User: The target is a secreted protein from Methylorubrum: MRRTVIAAFACLSSALAHAEGFVRHDLTEIASEARAALDDSFAMTSHVRRLTLTCPGCKGAPTIDLSIGGHMDDAVARLQSGRTSLASFRSACRSRNPACNITELSVGPAVGWVLTHPAGPLTTSATAFVLRGSDLLTIRSLAEDGATAERNAHTLVQALAPRLVGR

The starting minibinder is: MSAREAALAVVLKKEEGIEKFEELIENSEDEDEALDYLMIEWLLFLIEYEEALARNPEYRDFFRSAEDEVQEEFFEAQSSSRRR

Co-folded model of the target and the binder:
Amino acid sequence: MRRTVIAAFACLSSALAHAEGFVRHDLTEIASEARAALDDSFAMTSHVRRLTLTCPGCKGAPTIDLSIGGHMDDAVARLQSGRTSLASFRSACRSRNPACNITELSVGPAVGWVLTHPAGPLTTSATAFVLRGSDLLTIRSLAEDGATAERNAHTLVQALAPRLVGR
Amino acid sequence: MSAREAALAVVLKKEEGIEKFEELIENSEDEDEALDYLMIEWLLFLIEYEEALARNPEYRDFFRSAEDEVQEEFFEAQSSSRRR
């Protein structure tokens, strides 16, 4: 039965991707690495599923919130297969505000993107999303200017995604 | 407007998005299109939430609690549609 065989292969692939998830789920284990990747002057509050970094005296007065959680069933498979396109996400956010943007991250074997938008006159948000299996890492990077917000998001993705996602 | 009222307004907008997702899943043979709609609505909710927070920064902890609940509901709507 051709339909049954196709469904079995799809189910097996989906189960393997879901089973692999992140290799770490405790942000306290990587909190000092996160601060070191930015600047040792950042104040830090660390919990298992949430990490907050702030530096009001730094350029752009950055505030960063990291969290692990969420269950994005199928999102990884749909993005990897091309059934879901980041272009449609970008189009939707730009229709709300032309300064909104979505850019893809290179975080294999995870999938990821950064959503950037002006949240207010003195606040730019750059939020990175990194997904593997049913696990989601969110890095919300806020700053007064877009360059700082984006730079901090990308720096933390580069420093932390390999540690959390694994191979 | 109080922080509670601002957070409630954001939550009510989320409920409208989830209701539309549920209509699409019931009326559409294309489950991927409905799932894409739900993800778009979740991202748009995050944008509106961050804008509300920027207007009301003194209420950050209150808004954060509301955001966690809303995010869980978006992901649960997806799971419920798949008969979990």
């Amino acid at each position: 039965m051709r339909r049954t065989v196709i469904a079995a292969f799809a189910c097996l692939s989906s189960a393997l991707a879901h089973a692999e998830g992140f290799v770490r789920h405790d942000l306290t284990e990587i909190a000092s690495e996160a601060r070191a990747a930015l600047d040792d002057s950042f104040a830090m509050t660390s919990h298992v599923r949430r990490l907050t970094l702030t530096c009001p005296g730094c350029k752009g007065a950055p505030t960063i919130d990291l969290s692990i959680g969420g269950h994005m069933d199928d999102a990884v498979a749909r993005l990897q297969s091309g059934r879901t396109s980041l272009a449609s996400f970008r189009s939707a956010c730009r229709s709300r505000n032309p300064a909104c943007n979505i850019t893809e991250l290179s975080v294999g074997p995870a999938v990821g993107w950064v959503l950037t938008h002006p949240a207010g006159p003195l606040t730019t948000s750059a939020t990175a999303f990194v997904l593997r299996g049913s696990d989601l890492l969110t890095i919300r990077s806020l700053a007064e200017d877009g360059a700082t917000a984006e730079r901090n998001a990308h720096t933390l993705v580069q420093a932390l995604a390999p540690r959390l996602v694994g191979r | 407007m109080s922080a509670r009222e601002a957070a409630l307004a954001v939550v009510l907008k989320k409920e409208e998005g989830i209701e539309k997702f549920e209509e699409l899943i019931e009326n559409s043979e294309d489950e991927d299109e409905a799932l894409d709609y739900l993800m778009i609505e979740w991202l748009l909710f995050l944008i509106e939430y961050e804008e509300a927070l920027a207007r009301n920064p003194e209420y950050r902890d209150f808004f954060r609690s509301a955001e966690d609940e809303v995010q869980e509901e978006f992901f649960e709507a997806q799971s419920s549609s798949r008969r979990r």

How does it sit?

Reply: The binder's second helix lays Met39, Trp42, Leu43 and Leu46 across a hydrophobic patch including target Met72, Phe89 and Phe129. Acidic binder residues meet surrounding arginines, and the third helix rests Phe75 on the target's Gly70 to Met72 loop. All structures and outcomes here are computational predictions, not measurements.

User: What about tryptophan in place of Leu35, valine in place of Glu51 and glutamine in place of Glu67?

Reply: The design ranks worse. Tryptophan reaches more of the target, but the other substitutions give up salt bridges to target Arg96 and Arg140, which may outweigh that gain.

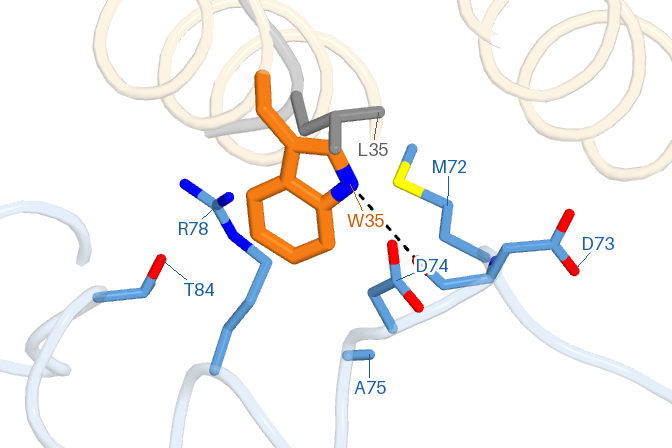
Tryptophan in place of Leu35 near target Asp73 and Arg78, with the old side chain gray, the new orange and target residues blue. Here and below, any dashes link polar atoms that lie close in one sampled model; only those that persist from model to model count as bonds in the text.

User: And aspartate in place of Leu46, serine in place of Ile47 and lysine in place of Arg84?

Reply: It ranks far worse, with no reliable placement. Binder Leu46 covered target Phe129, and Ile47 met target Leu115 and His117, so lost hydrophobic packing is the likely cause. Binder Arg84 had no lasting contact.

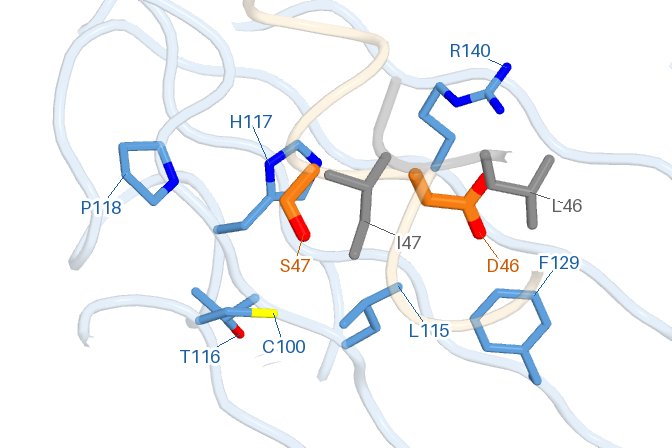
Aspartate in place of Leu46 and serine in place of Ile47, overlaid on the parent pose near target Leu115 and Phe129.

User: Phenylalanine in place of Ile40, serine in place of Leu43 and leucine in place of Gln78?

Reply: These are predicted to be severely damaging, leaving the pose uncertain. Binder Leu43 sat among target Phe89, Trp113 and Phe129, an aromatic cluster that small, polar serine probably cannot fill, though the other substitutions may contribute.

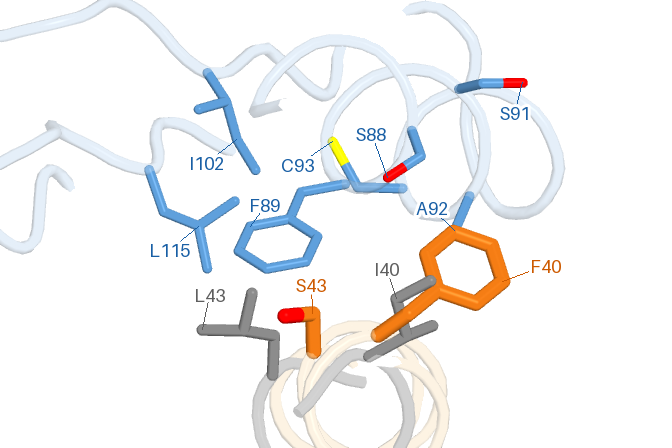
Phenylalanine in place of Ile40 and serine in place of Leu43, overlaid on the parent pose near target Phe89 and Ala92.

User: Glutamate in place of Asp32, aspartate in place of Leu44 and histidine in place of Phe75?

Reply: The modelled interface deteriorates sharply. Glutamate pairs with target Arg78 and Arg83, and aspartate only grazes target Arg96. Histidine trades packing along the target loop for a hydrogen bond to its His71 backbone, plausibly a poor exchange.

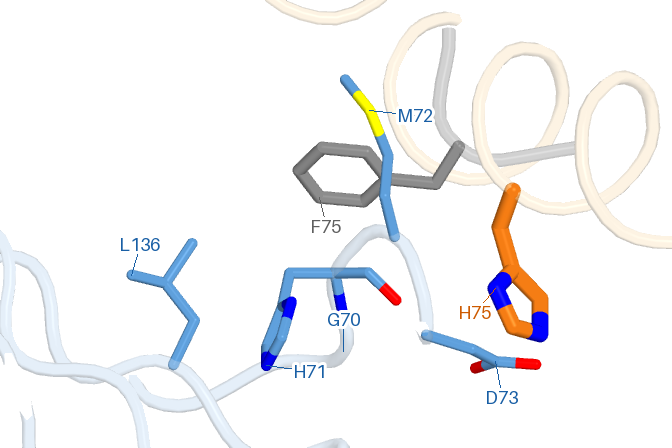
Histidine in place of Phe75, beside target Gly70, His71 and Met72.

User: What does asparagine in place of Gln78 do?

Reply: It is predicted to be neutral. The shorter amide loses its hydrogen bond to the backbone of target Asp73, suggesting that bond is dispensable. The parent sequence remains the starting one.

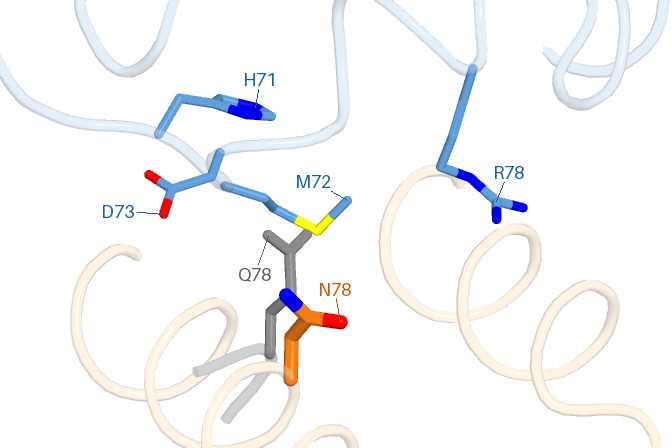
Asparagine in place of Gln78, near target Met72 and Asp73.

User: Arginine in place of Glu48, asparagine in place of Glu50 and arginine in place of Ser79?

Reply: This design ranks better and becomes the parent sequence. Asparagine keeps the hydrogen bonds to target His117, Ser125 and Thr127, adds packing there, and replaces a salt bridge to target Arg140 with a hydrogen bond. That fit may offset binder Arg48 facing a like charge, target Arg96, where glutamate formed a salt bridge. Binder Arg79 hardly engages, and no substitution is isolated.

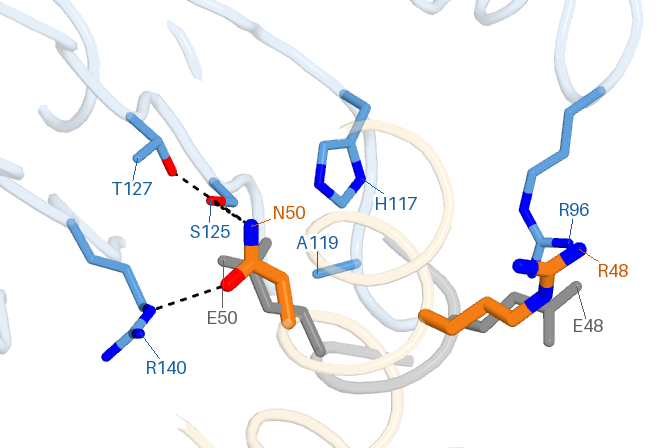
Asparagine in place of Glu50 and arginine in place of Glu48, near target Arg96, His117 and Arg140.

User: Proline in place of Arg48?

Reply: That is predicted to be deleterious. The like-charge contact fades, but binder Ile47 loses packing and Glu51 loses its salt bridge to target Arg96. Proline probably distorts the helix.

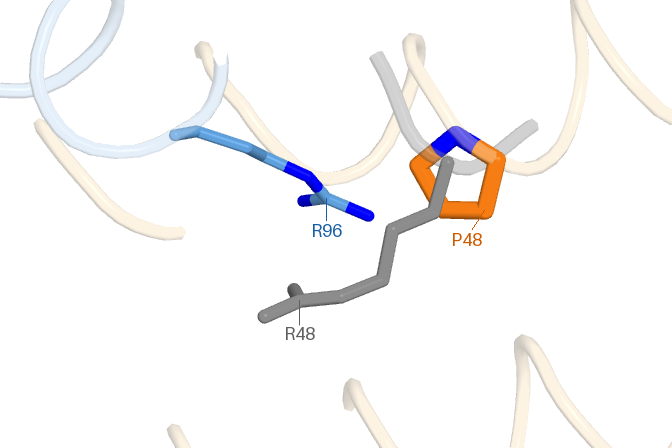
Proline in place of Arg48, beside target Arg96.

User: Tyrosine in place of Leu38, aspartate in place of Arg64 and lysine in place of Arg79?

Reply: The combination ranks worse. Aspartate gains salt bridges to target Arg50 and Arg140 but may be repelled by target Asp65, the arginine's former partner. Tyrosine still meets target Met72, while lysine makes no stable contact.

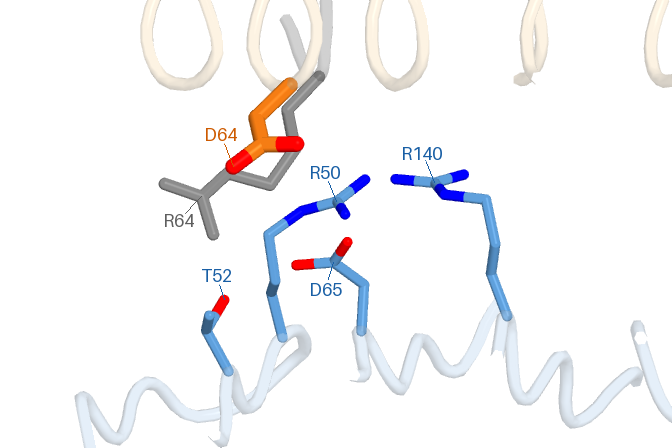
Aspartate in place of Arg64, among target Arg50, Asp65 and Arg140.

User: Aspartate in place of Glu67, tyrosine in place of Phe75 and valine in place of Arg82?

Reply: The modelled interface deteriorates. Aspartate retains the salt bridges to target Arg50 and Arg140, and binder Arg82 was peripheral. Tyrosine loses target Gly70 and Met72, keeping His71, which could be part of the cost.

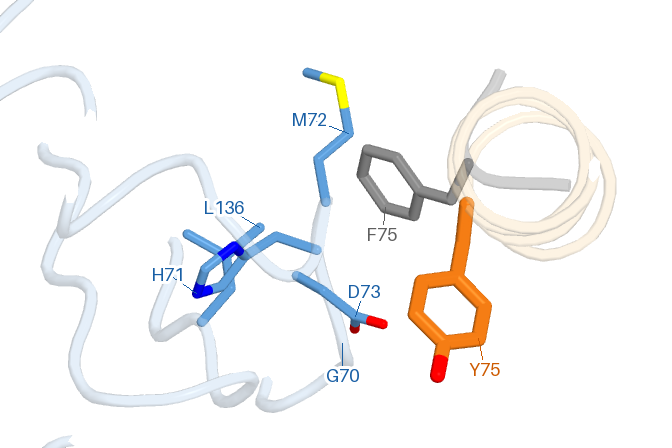
Tyrosine in place of Phe75, beside target Gly70, His71 and Met72.

User: Asparagine in place of Glu51, methionine in place of Arg60 and lysine in place of Gln78?

Reply: Together they are predicted to be damaging. Some packing survives at each position, but salt bridges to target Arg96 and Asp65 disappear, as does the hydrogen bond to target Asp73. The lost charge pairs seem the likelier cause.

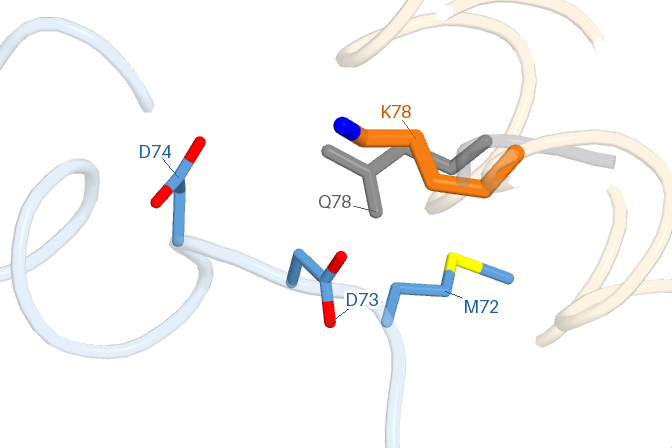
Lysine in place of Gln78, near target Met72 and Asp73.

User: How about tyrosine in place of Leu35?

Reply: It is predicted to be tolerated, ranking about level, and is not carried forward. The ring keeps target Arg78 and adds Met72, but binder Asp36 loses its salt bridge to that arginine, perhaps cancelling the gain.

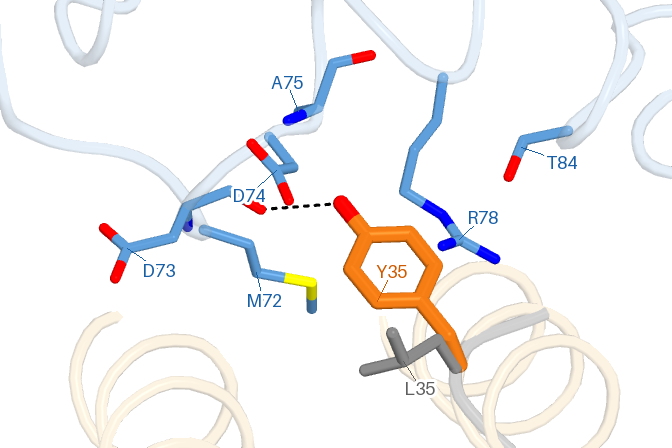
Tyrosine in place of Leu35, near target Met72 and Arg78.

User: Glutamine in place of Asp32, glutamate in place of Leu38 and lysine in place of Leu43?

Reply: This ranks far worse, and no dependable pose emerges. The aspartate paired with target Arg78 and Arg83, while the leucines touched target Met72, Phe89 and Leu115. Burying charges against that nonpolar surface is probably costly.

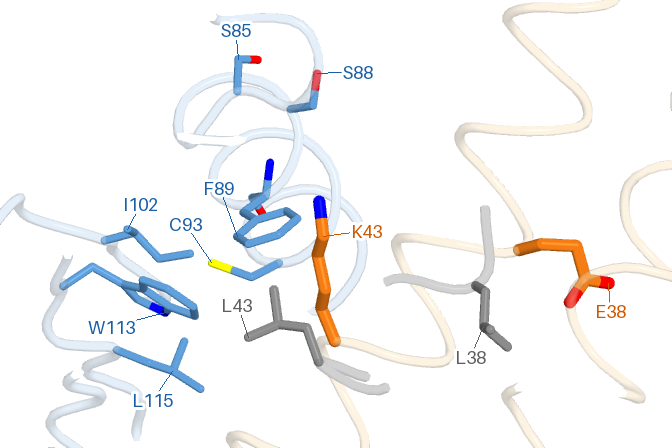
Lysine in place of Leu43 and glutamate in place of Leu38, overlaid on the parent pose near target Phe89 and Leu115.

User: Leucine in place of Arg64?

Reply: This substitution is predicted to be beneficial and joins the parent sequence. Arginine bonded to target Thr52 and Asp65 but crowded the positive target Arg50. Leucine simply rests against Asp65, and unlike arginine or aspartate presumably repels neither charged neighbour.

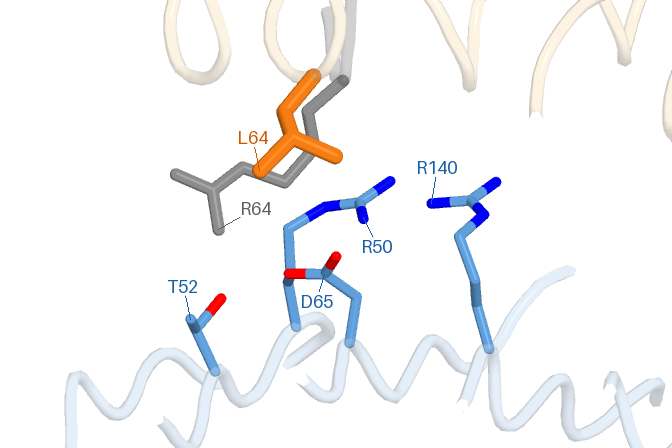
Leucine in place of Arg64, near target Arg50, Thr52 and Asp65.

User: Glutamate in place of Asp36, alanine in place of Met39 and aspartate in place of Ile40?

Reply: The design ranks far worse and cannot be placed with confidence. Binder Asp36 bonded to target Arg78 and Thr84, while the methionine and isoleucine covered target Phe89. Disturbing those bonds while putting charge beside the ring may be responsible.

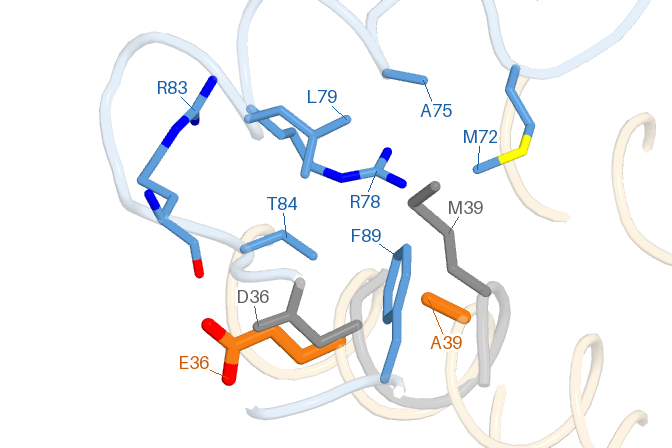
Alanine in place of Met39 and glutamate in place of Asp36, near target Arg78, Thr84 and Phe89.

User: Glutamate in place of Leu43, valine in place of Ala54 and isoleucine in place of Phe75?

Reply: These are predicted to be strongly deleterious, and the binder shifts. Glutamate leaves target Phe89 for Thr127 and Arg140, valine moves from target Ala119 to Thr63, and isoleucine only brushes the target loop. New polar bonds apparently cannot replace the hydrophobic anchors.

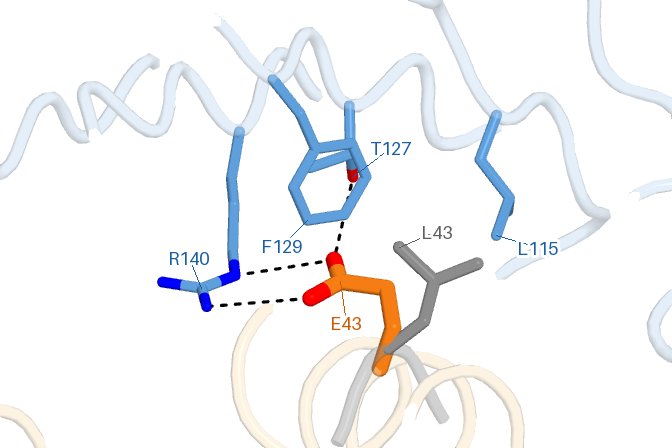
Glutamate in place of Leu43 near target Thr127 and Arg140, with the old binder overlaid on the new pose.

User: Alanine in place of Met39, asparagine in place of Ile40 and isoleucine in place of Tyr49?

Reply: The modelled interface improves, making this the parent sequence. Alanine keeps only target Phe89, asparagine hydrogen-bonds to target Ser88 and touches Ala92, and position 49 stays marginal. The new bond may help, though credit cannot be assigned. Alanine alone therefore seems unlikely to explain the earlier setback involving Met39.

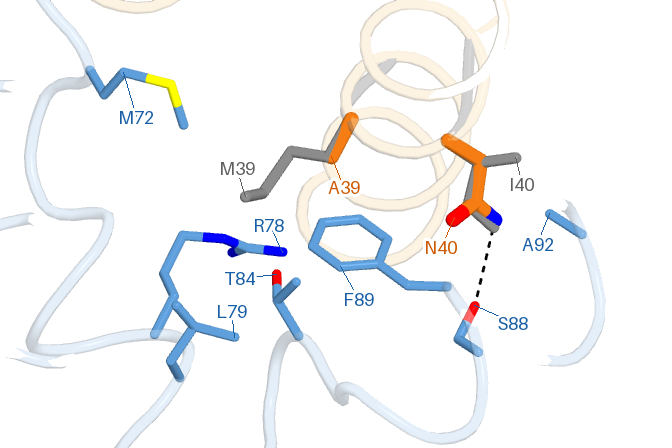
Alanine in place of Met39 and asparagine in place of Ile40, near target Ser88, Phe89 and Ala92.

User: Aspartate in place of Glu67, by itself?

Reply: It ranks far worse. The shorter acid holds target Arg140 but loses Arg50, suggesting that reach matters. However, aspartate kept that pairing in an earlier design that also ranked worse, so the contacts explain this only partly.

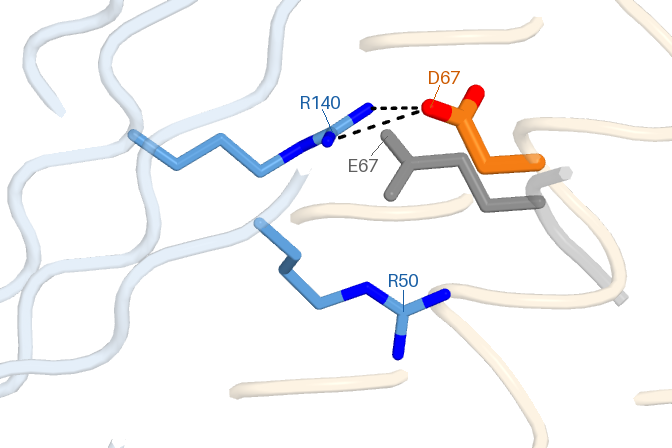
Aspartate in place of Glu67, beside target Arg50 and Arg140.

User: Which design is best overall?

Reply: The current parent sequence, which ranks far better than the start and has a confidently predicted interface. It carries Ala39, Asn40, Arg48, Ile49, Asn50, Leu64 and Arg79: MSAREAALAVVLKKEEGIEKFEELIENSEDEDEALDYLANEWLLFLIRINEALARNPEYRDFFLSAEDEVQEEFFEAQRSSRRR

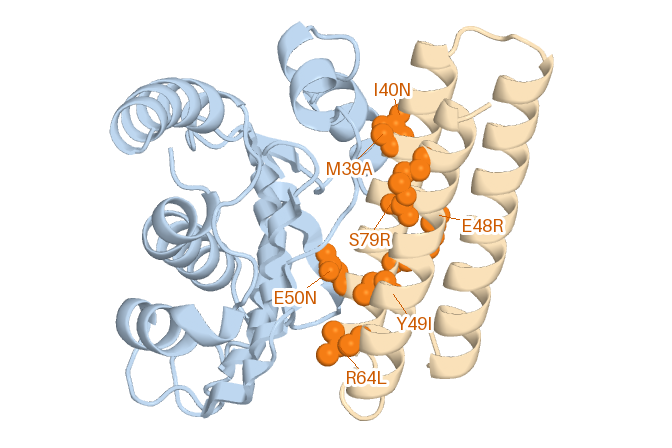
The final complex, with the target pale blue, the binder pale orange and substituted side chains as orange spheres.

User: What does this target want from a binder?

Reply: The predictions favor a hydrophobic centre of binder Trp42, Leu43, Leu46 and Ile47 over target Met72, Phe89, Leu115 and Phe129, with binder Phe75 on the adjacent loop. Around it, they favor acids facing target arginines: Asp32 and Asp36 at Arg78, Glu51 at Arg96, and especially Glu67 at Arg50 and Arg140. Neutral amides suit binder positions 40 and 50, and leucine suits 64, between opposite target charges. Positions 35 and 78 allow some variation.

They disfavor proline at 48 and a shorter acid at 67. On the less direct evidence of combined substitutions, they also argue against replacing Phe75 or putting polar or charged side chains in the hydrophobic centre.